# Mutations in a nanobody designed against a bacterial PIN domain-containing protein

The target is a bacterial PIN domain-containing protein, shown here as what may be a single domain: MSCFLDTHITIWLYEKRLDLLSEKAKQYIEKNDLFISPVVKLEIEYLFEIKKIKDNSETICNFLEKTIDLKIEKSSFPEIIKISLNEKWTRDPFDRIIVAHSKLKDYTLISKDKKINKNYFRTLY

The starting binder is a nanobody, numbered sequentially along its chain: EVQLVESGGGLVQTGDSLRLSCAASGSISSDSAMAWFRQAPGKQRELVARVLGGNIEDYADFAKVRFTISRDTAKQTVYLQMSSLRPEDTAVYYCAVAGNGQVYWGQGTQVTVSS

Here is the predicted structure of the unmutated complex.
């Protein structure tokens, strides 16, 4: 099976902050193939640029690729965007695209975000 | 096209048990997420329980002790076993399936719990 990680989960895995994840989320991550939307990489770079995190997106993504086989999912961006137009429950374009990408693939999304959990029921925390 | 049919609702007394069933017609993946939601009069629809791929179960706080979700993948059917029912459990219960990039909903089955 396969799952998506949101941006915060990706960063927490890099920082080894497994204490921030539920036991069910940790078990799911350990048992599944791991993917992120390309927009997660963009959001990581944005967070680095505004000094919210210390390492850039290449460092984080390359480390996770080598250590946990994290992959960037390669679905058509126009198809993802088409679905994202319906995600009106948030003004955060990163969250709209991440949820839309997860819906397109029918993958479980690992996320602690309460709005995402309320609006995408294949979300696990 | 996926169609969902709920059954098992009804009028019961406080303390009773009920088992809701929801059968999906049409093709869904065995990895599809299936869920039960409920909506009481004048309230927003709320998650009761869900089963994700790999048969991972997740429950709302109010449901964790008294309700059990289960799935028969071969029958494309999800169940909700409700026990120790209370008047505040009175609601229309809806089945939902996430698949093919969208969420399918059933028509709902009424559960009424009297004092």
């Amino acid at each position: 099976m396969s799952c998506f990680l949101d941006t915060h989960i990706t960063i927490w895995l890099y920082e080894k902050r497994l204490d921030l994840l539920s036991e069910k989320a940790k078990q799911y991550i350990e048992k599944n193939d791991l993917f992120i939307s390309p927009v997660v990489k963009l959001e990581i770079e944005y967070l680095f640029e505004i000094k919210k995190i210390k390492d850039n997106s290449e460092t984080i993504c390359n480390f996770l690729e080598k250590t946990i086989d994290l992959k960037i999912e390669k679905s058509s961006f126009p198809e993802i965007i088409k679905i994202s137009l319906n995600e009106k429950w948030t003004r955060d374009p990163f969250d709209r695209i991440i949820v839309a990408h997860s819906k397109l693939k029918d993958y479980t999304l690992i996320s602690k975000d309460k709005k995402i959990n309320k609006n995408y029921f294949r979300t696990l925390y | 096209e996926v169609q969902l049919v709920e059954s098992g609702g009804g009028l019961v007394q406080t303390g009773d048990s009920l088992r809701l069933s929801c059968a999906a017609s049409g093709s869904i993946s065995s990895d599809s997420a299936m869920a039960w939601f409920r909506q009481a009069p004048g309230k927003q629809r709320e998650l009761v329980a869900r089963v994700l791929g790999g048969n991972i179960e997740d429950y709302a706080d109010f449901a964790k002790v008294r309700f059990t979700i289960s799935r028969d993948t071969a029958k494309q059917t999800v169940y909700l076993q409700m026990s120790s029912l209370r008047p505040e459990d009175t609601a229309v219960y809806y089945c939902a399936v996430a698949g093919n990039g969208q969420v399918y909903w059933g028509q709902g089955t009424q559960v009424t719990v009297s004092s």

Every structure described here, and every gain, loss or lack of change, is a computed estimate rather than a measurement.

## Round 1: I56S

In a word, the prediction for I56S, in the binder's CDR2, is worse. Neither the starting design nor the mutant settles into a reliable pose, so contacts cannot explain the result. Serine gives up the nonpolar bulk of isoleucine, which may be the cost. The starting design is retained.

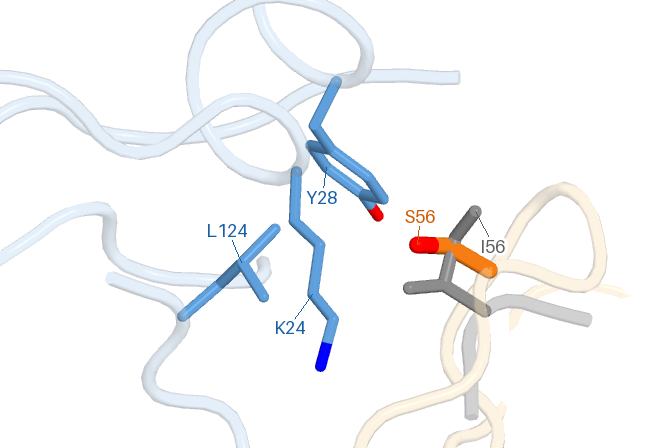
I56S near target K24, Y28 and L124, with the old side chain in gray, the new one in orange and target residues in blue. These views use one predicted model apiece and draw its polar contacts as dashes; the discussion ignores those that don't recur across predictions.

## Round 2: V97P

Evaluated for its effect on binding, V97P in CDR3 is predicted to be unfavorable. The pose is uncertain with either residue. Proline restricts the backbone and removes an amide hydrogen, so it may disturb the base of the loop. Valine stays.

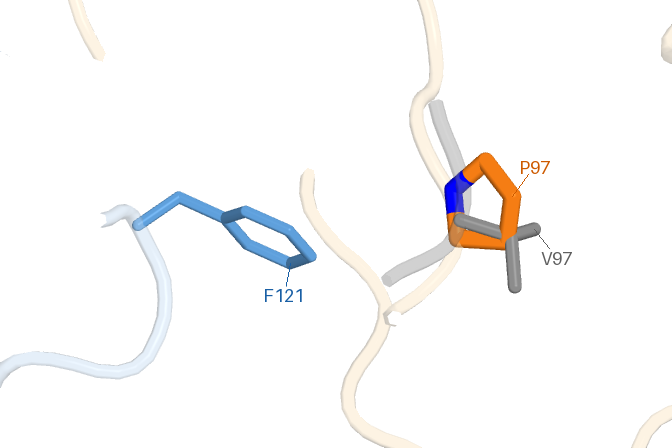
V97P, shown with target F121.

## Round 3: E57D

With E57D in CDR2, the binder is expected to be on par with the best design so far. A pose does emerge, in which binder D57 makes a salt bridge and a backbone hydrogen bond with target K24. The charges are complementary, but the pairing brings no clear overall gain, and the mutation is not kept.

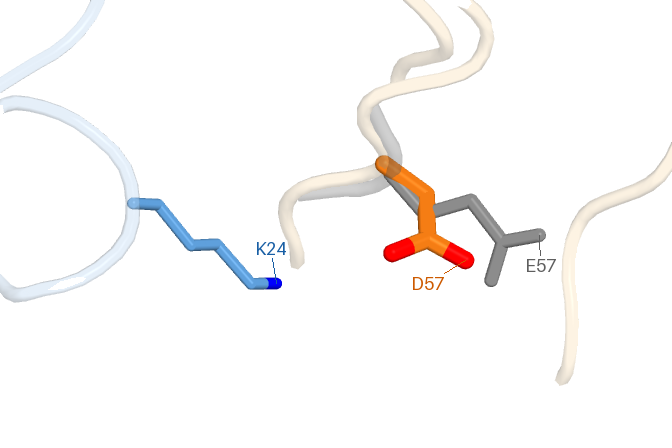
E57D, shown with target K24.

## Round 4: D31P

The one-word summary of the prediction for D31P is worse. This mutation removes a negative charge from CDR1 and stiffens its backbone. With no dependable pose before or after, the two effects cannot be separated. The binder keeps D31.

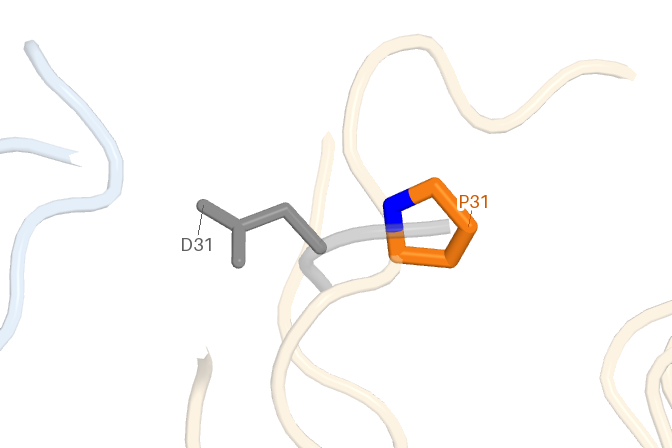
D31P, with the old binder laid onto the new pose and no target residue close enough to be drawn.

## Round 5: G53F

The computed assessment of G53F in CDR2 is unfavorable. The binder's placement remains unresolved, leaving no contacts to interpret. Glycine allows backbone turns that other residues adopt poorly, and the loop may need that freedom. The starting design still stands.

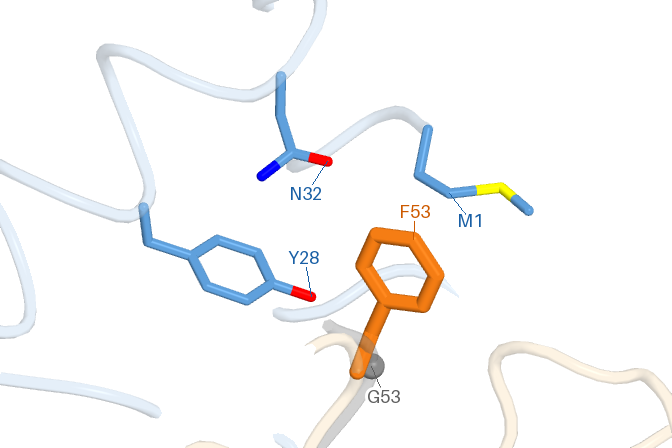
G53F, shown with target M1, Y28 and N32.

## Round 6: I56F

I56F is predicted to bind far more tightly than the best design so far. Where the isoleucine version has no reliable pose, binder F56 rests against target K24 and Y28, both helical, and the loop residue L124. Together they offer a lysine's hydrocarbon stem, an aromatic ring and a branched nonpolar side chain, a natural setting for phenylalanine.

Since serine fares worse than isoleucine and phenylalanine much better, this position appears to reward a broad hydrophobic surface. I56F is carried forward.

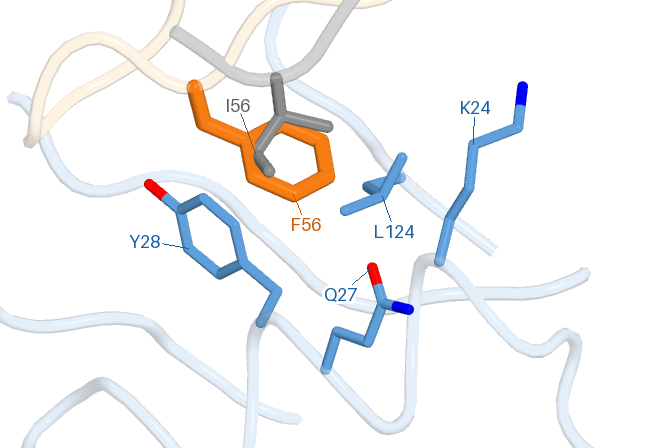
I56F, shown with target K24, Q27, Y28 and L124.

## Round 7: A35V

Put in a word, the modelled outcome of A35V in CDR1 is worse. Binder A35 lies against target F121, whereas valine keeps no consistent contact with the target. Binder A33 also loses F121, and binder L52 and V103 lose target R122 and Y120, respectively. The branched side chain probably crowds the space around F121 and displaces the neighboring contacts. Alanine is retained.

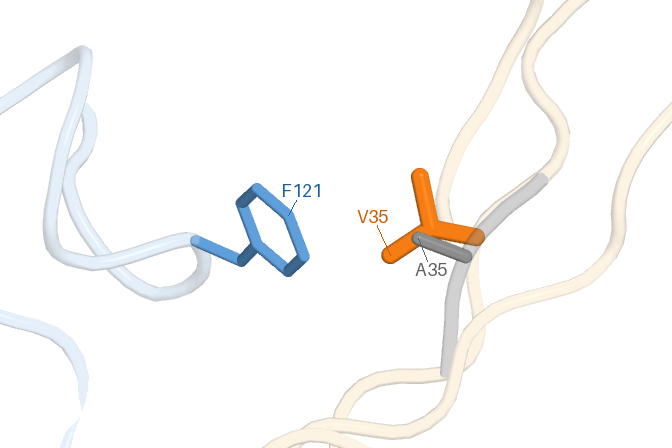
A35V, shown with target F121.

## Round 8: V97L

When V97L is evaluated, its predicted effect on binding is neutral. Valine and leucine both only graze target F121, so the longer side chain adds little to the interface. Taken with V97P, this suggests a position that tolerates modest changes in size but needs an ordinary backbone. The best design so far is unchanged.

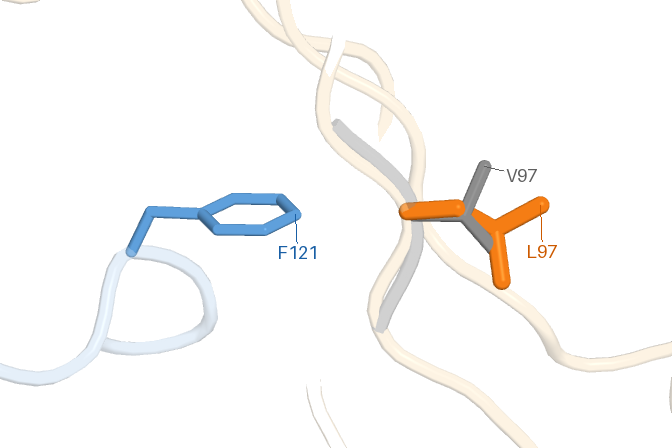
V97L, shown with target F121.

## Round 9: S32K

S32K in CDR1 is expected to leave the binder looser than the best design so far. Like serine, lysine makes only marginal contact with target R122, while binder L52 loses its packing on R122 and binder V103 on target Y120. A long, positively charged side chain beside an arginine may be repelled or simply lack room. The mutation is discarded.

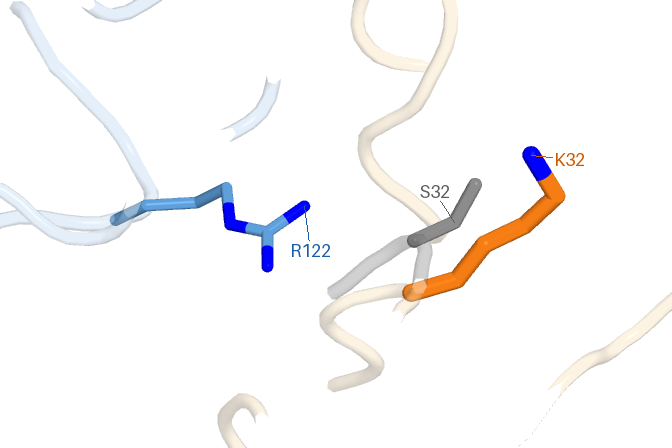
S32K, shown with target R122.

## Round 10: G101Y

Reduced to one word, the prediction for G101Y in CDR3 is worse. The backbone of binder G101 hydrogen-bonds to target D106, whereas tyrosine instead packs against target I83, K103 and L104. The backbone bond from binder N100 to D106 also disappears, as does the packing of binder L52 on target R122 and binder V103 on target Y120. The ring finds new surface, but its bulk seems to shift the binder at greater cost elsewhere. It is not adopted.

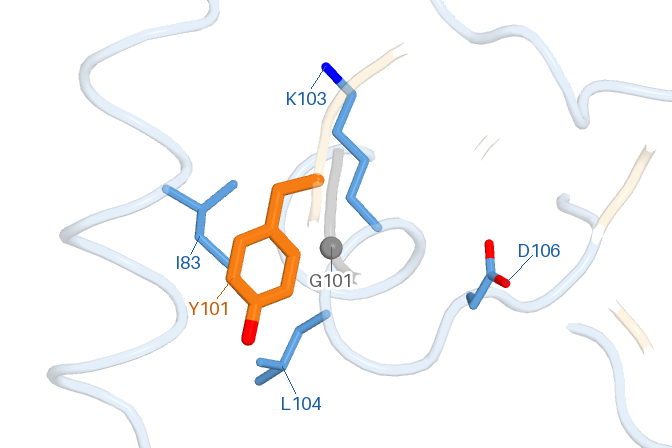
G101Y, shown with target I83, K103, L104 and D106.

## Round 11: A98S

The evaluation of A98S in CDR3 returns a favorable prediction. Serine preserves alanine's packing against target F121 and R122 and adds a hydrogen bond to target D106. A hydroxyl suits this spot because it can donate to the carboxylate while taking up little extra room.

The gain comes despite the loss of the backbone bonds from binder N100 and G101 to D106, and of binder L52's contact with R122. Serine plausibly takes over as the loop's anchor to D106. A98S joins I56F in the best design so far.

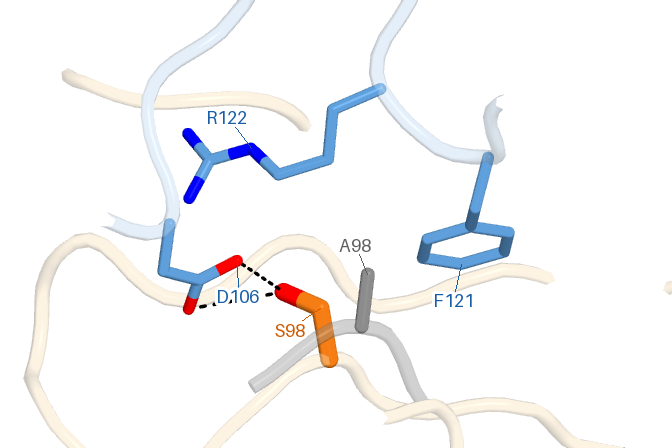
A98S, shown with target D106, F121 and R122.

## Round 12: R50W

R50W in CDR2 is computed to bind about as well as the best design so far. Binder R50 hydrogen-bonds to the backbone of target F121 and T123. Tryptophan keeps the bond to F121, gives up the one to T123, and packs against F121 and R122.

Elsewhere, binder E57 gains a backbone hydrogen bond to target K24, while binder L52 loses target L124 and binder S98 loses R122. These exchanges appear to cancel out, and arginine stays.

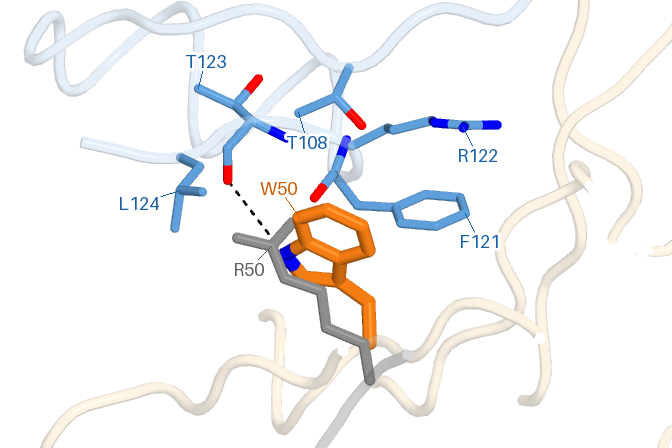
R50W, shown with target T108, F121, R122, T123 and L124.

## Round 13: S98W

In brief, the prediction for S98W is far worse. Like serine, tryptophan hydrogen-bonds to target D106 and packs on F121 and R122, and it also reaches target K103 and Y120. The contacts alone therefore do not explain the decline. One possibility is that so large a ring fits a site suited to alanine or serine only with strain. Binder S98 is retained.

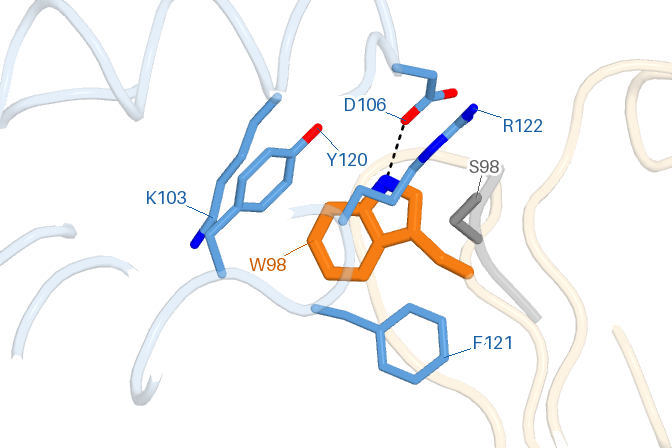
S98W, shown with target K103, D106, Y120, F121 and R122.

## Round 14: G101A

Assessed for its effect on binding, G101A is predicted to be favorable. In the best design so far, binder G101 only brushes target K103, whereas alanine packs against both K103 and I83 on the target's helices.

A methyl group seems sufficient to engage this patch without the disruption seen with tyrosine. The comparison is imperfect, however, because tyrosine was tested before A98S, when glycine's backbone still bonded to target D106. G101A is carried forward.

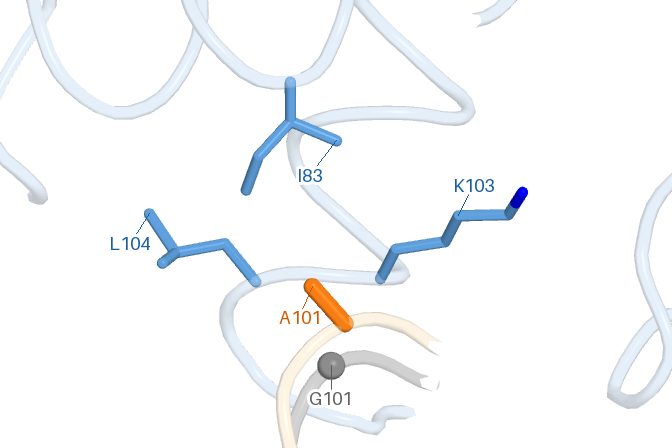
G101A, shown with target I83, K103 and L104.

## Round 15: S32A

With S32A, predicted binding is level with that of the best design so far. Binder S32 now hydrogen-bonds to target D106, and alanine leaves only faint contact with D106 and R122. The bond thus appears dispensable, perhaps because binder S98 also serves D106. Alongside S32K, the result suggests that a small, uncharged residue matters more here than the hydroxyl does. Serine remains.

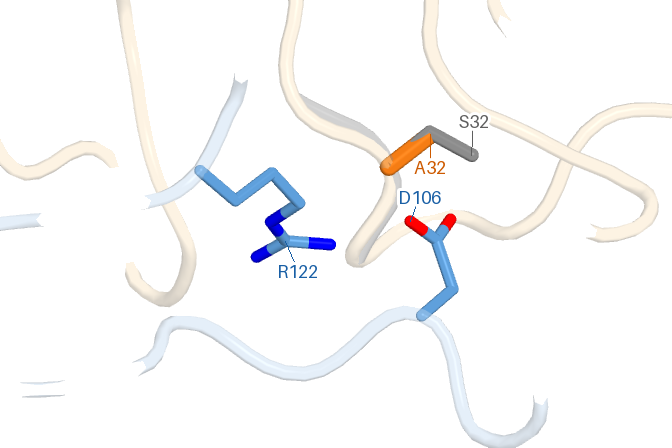
S32A, shown with target D106 and R122.

## Round 16: S98G

A single word covers the prediction for S98G: worse. Glycine gives up serine's hydrogen bond to target D106 and its packing on F121 and R122, leaving only slight contact with D106 and F121. The position appears to have a narrow optimum, with glycine offering too little, alanine supplying packing, serine adding a hydrogen bond, and tryptophan being too large. Serine is kept.

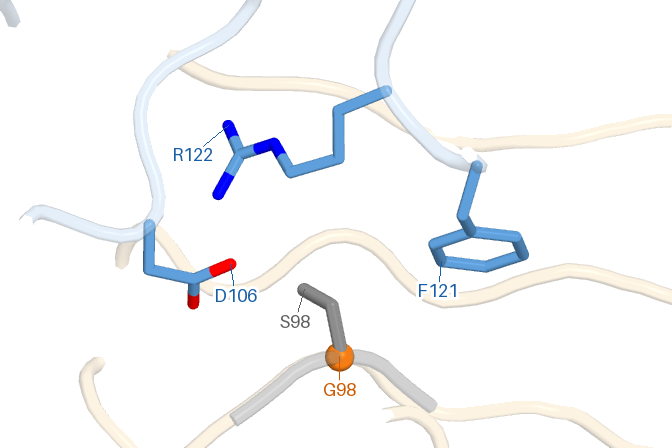
S98G, shown with target D106, F121 and R122.

## Round 17: R50Y

The computed verdict on R50Y is strongly unfavorable. Tyrosine packs on target F121 and keeps arginine's hydrogen bond to the backbone of T123, but loses the one to the backbone of F121. Binder L52 also loses target L124, binder A96 loses F121, and the backbone bond from binder G53 to target Y28 breaks.

Since tryptophan is tolerated, neither an aromatic ring nor the loss of charge is enough to explain this. Arginine and tryptophan both bond to the F121 backbone, which may hold the surrounding contacts in register. The mutation is not adopted.

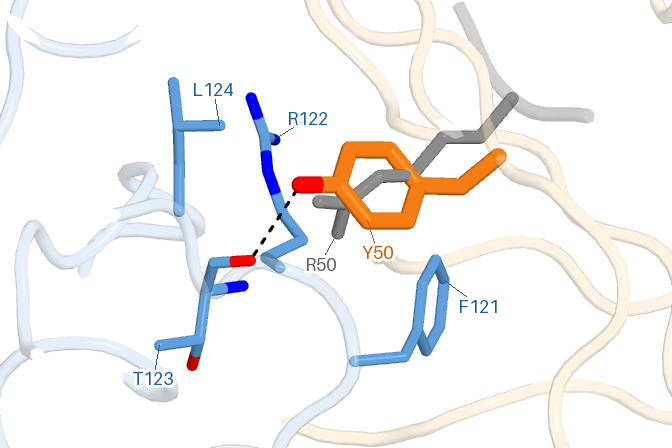
R50Y, shown with target F121, R122, T123 and L124.

## The design combining I56F, A98S and G101A

The best design overall carries these three mutations and is predicted to be far better than the start, with moderate confidence in its modelled interface.

Its sequence is: EVQLVESGGGLVQTGDSLRLSCAASGSISSDSAMAWFRQAPGKQRELVARVLGGNFEDYADFAKVRFTISRDTAKQTVYLQMSSLRPEDTAVYYCAVSGNAQVYWGQGTQVTVSS

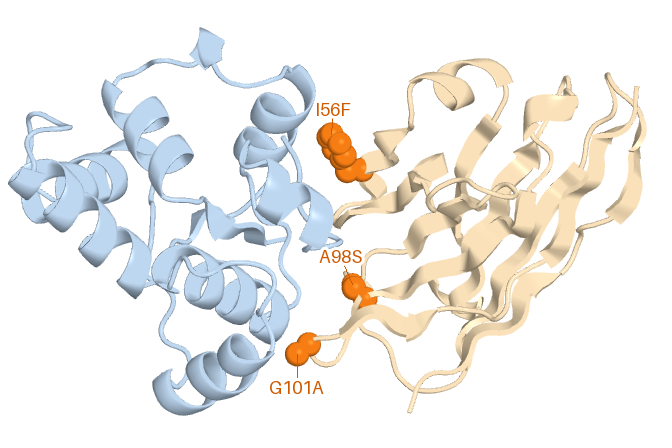
The whole final complex, with the target in pale blue, the binder in pale orange and the side chains that differ from the start as orange spheres.

## What the predictions favor against this target

The modelled interface centers on target F121, which is enclosed by binder A33, A35, A96, S98 and V103 and the framework residue F37. The predictions favor small side chains at binder positions 35 and 98: alanine at the first, and at the second serine, which also bonds to target D106. Binder position 50 appears to need a hydrogen-bond donor that reaches the F121 backbone, as arginine and tryptophan do.

On one flank, target K24, Y28 and L124 favor a hydrophobic aromatic residue at binder position 56, the source of the largest predicted gain. Binder L52 adds packing there, the backbone of binder G53 bonds to Y28, and binder D58 forms a salt bridge with K24, although L52 and D58 were never varied. On the other flank, target I83 and K103 favor the small nonpolar side chain of alanine at binder position 101.

The predictions discourage added bulk at binder position 35, large rings at 98 and 101, glycine at 98, tyrosine at 50 and lysine at 32, beside target R122. Less certainly, because no reliable pose supports them, they also discourage proline at 31 or 97, phenylalanine at 53 and serine at 56. Overall, they favor side chains sized to the available space, which add contact without displacing their neighbors.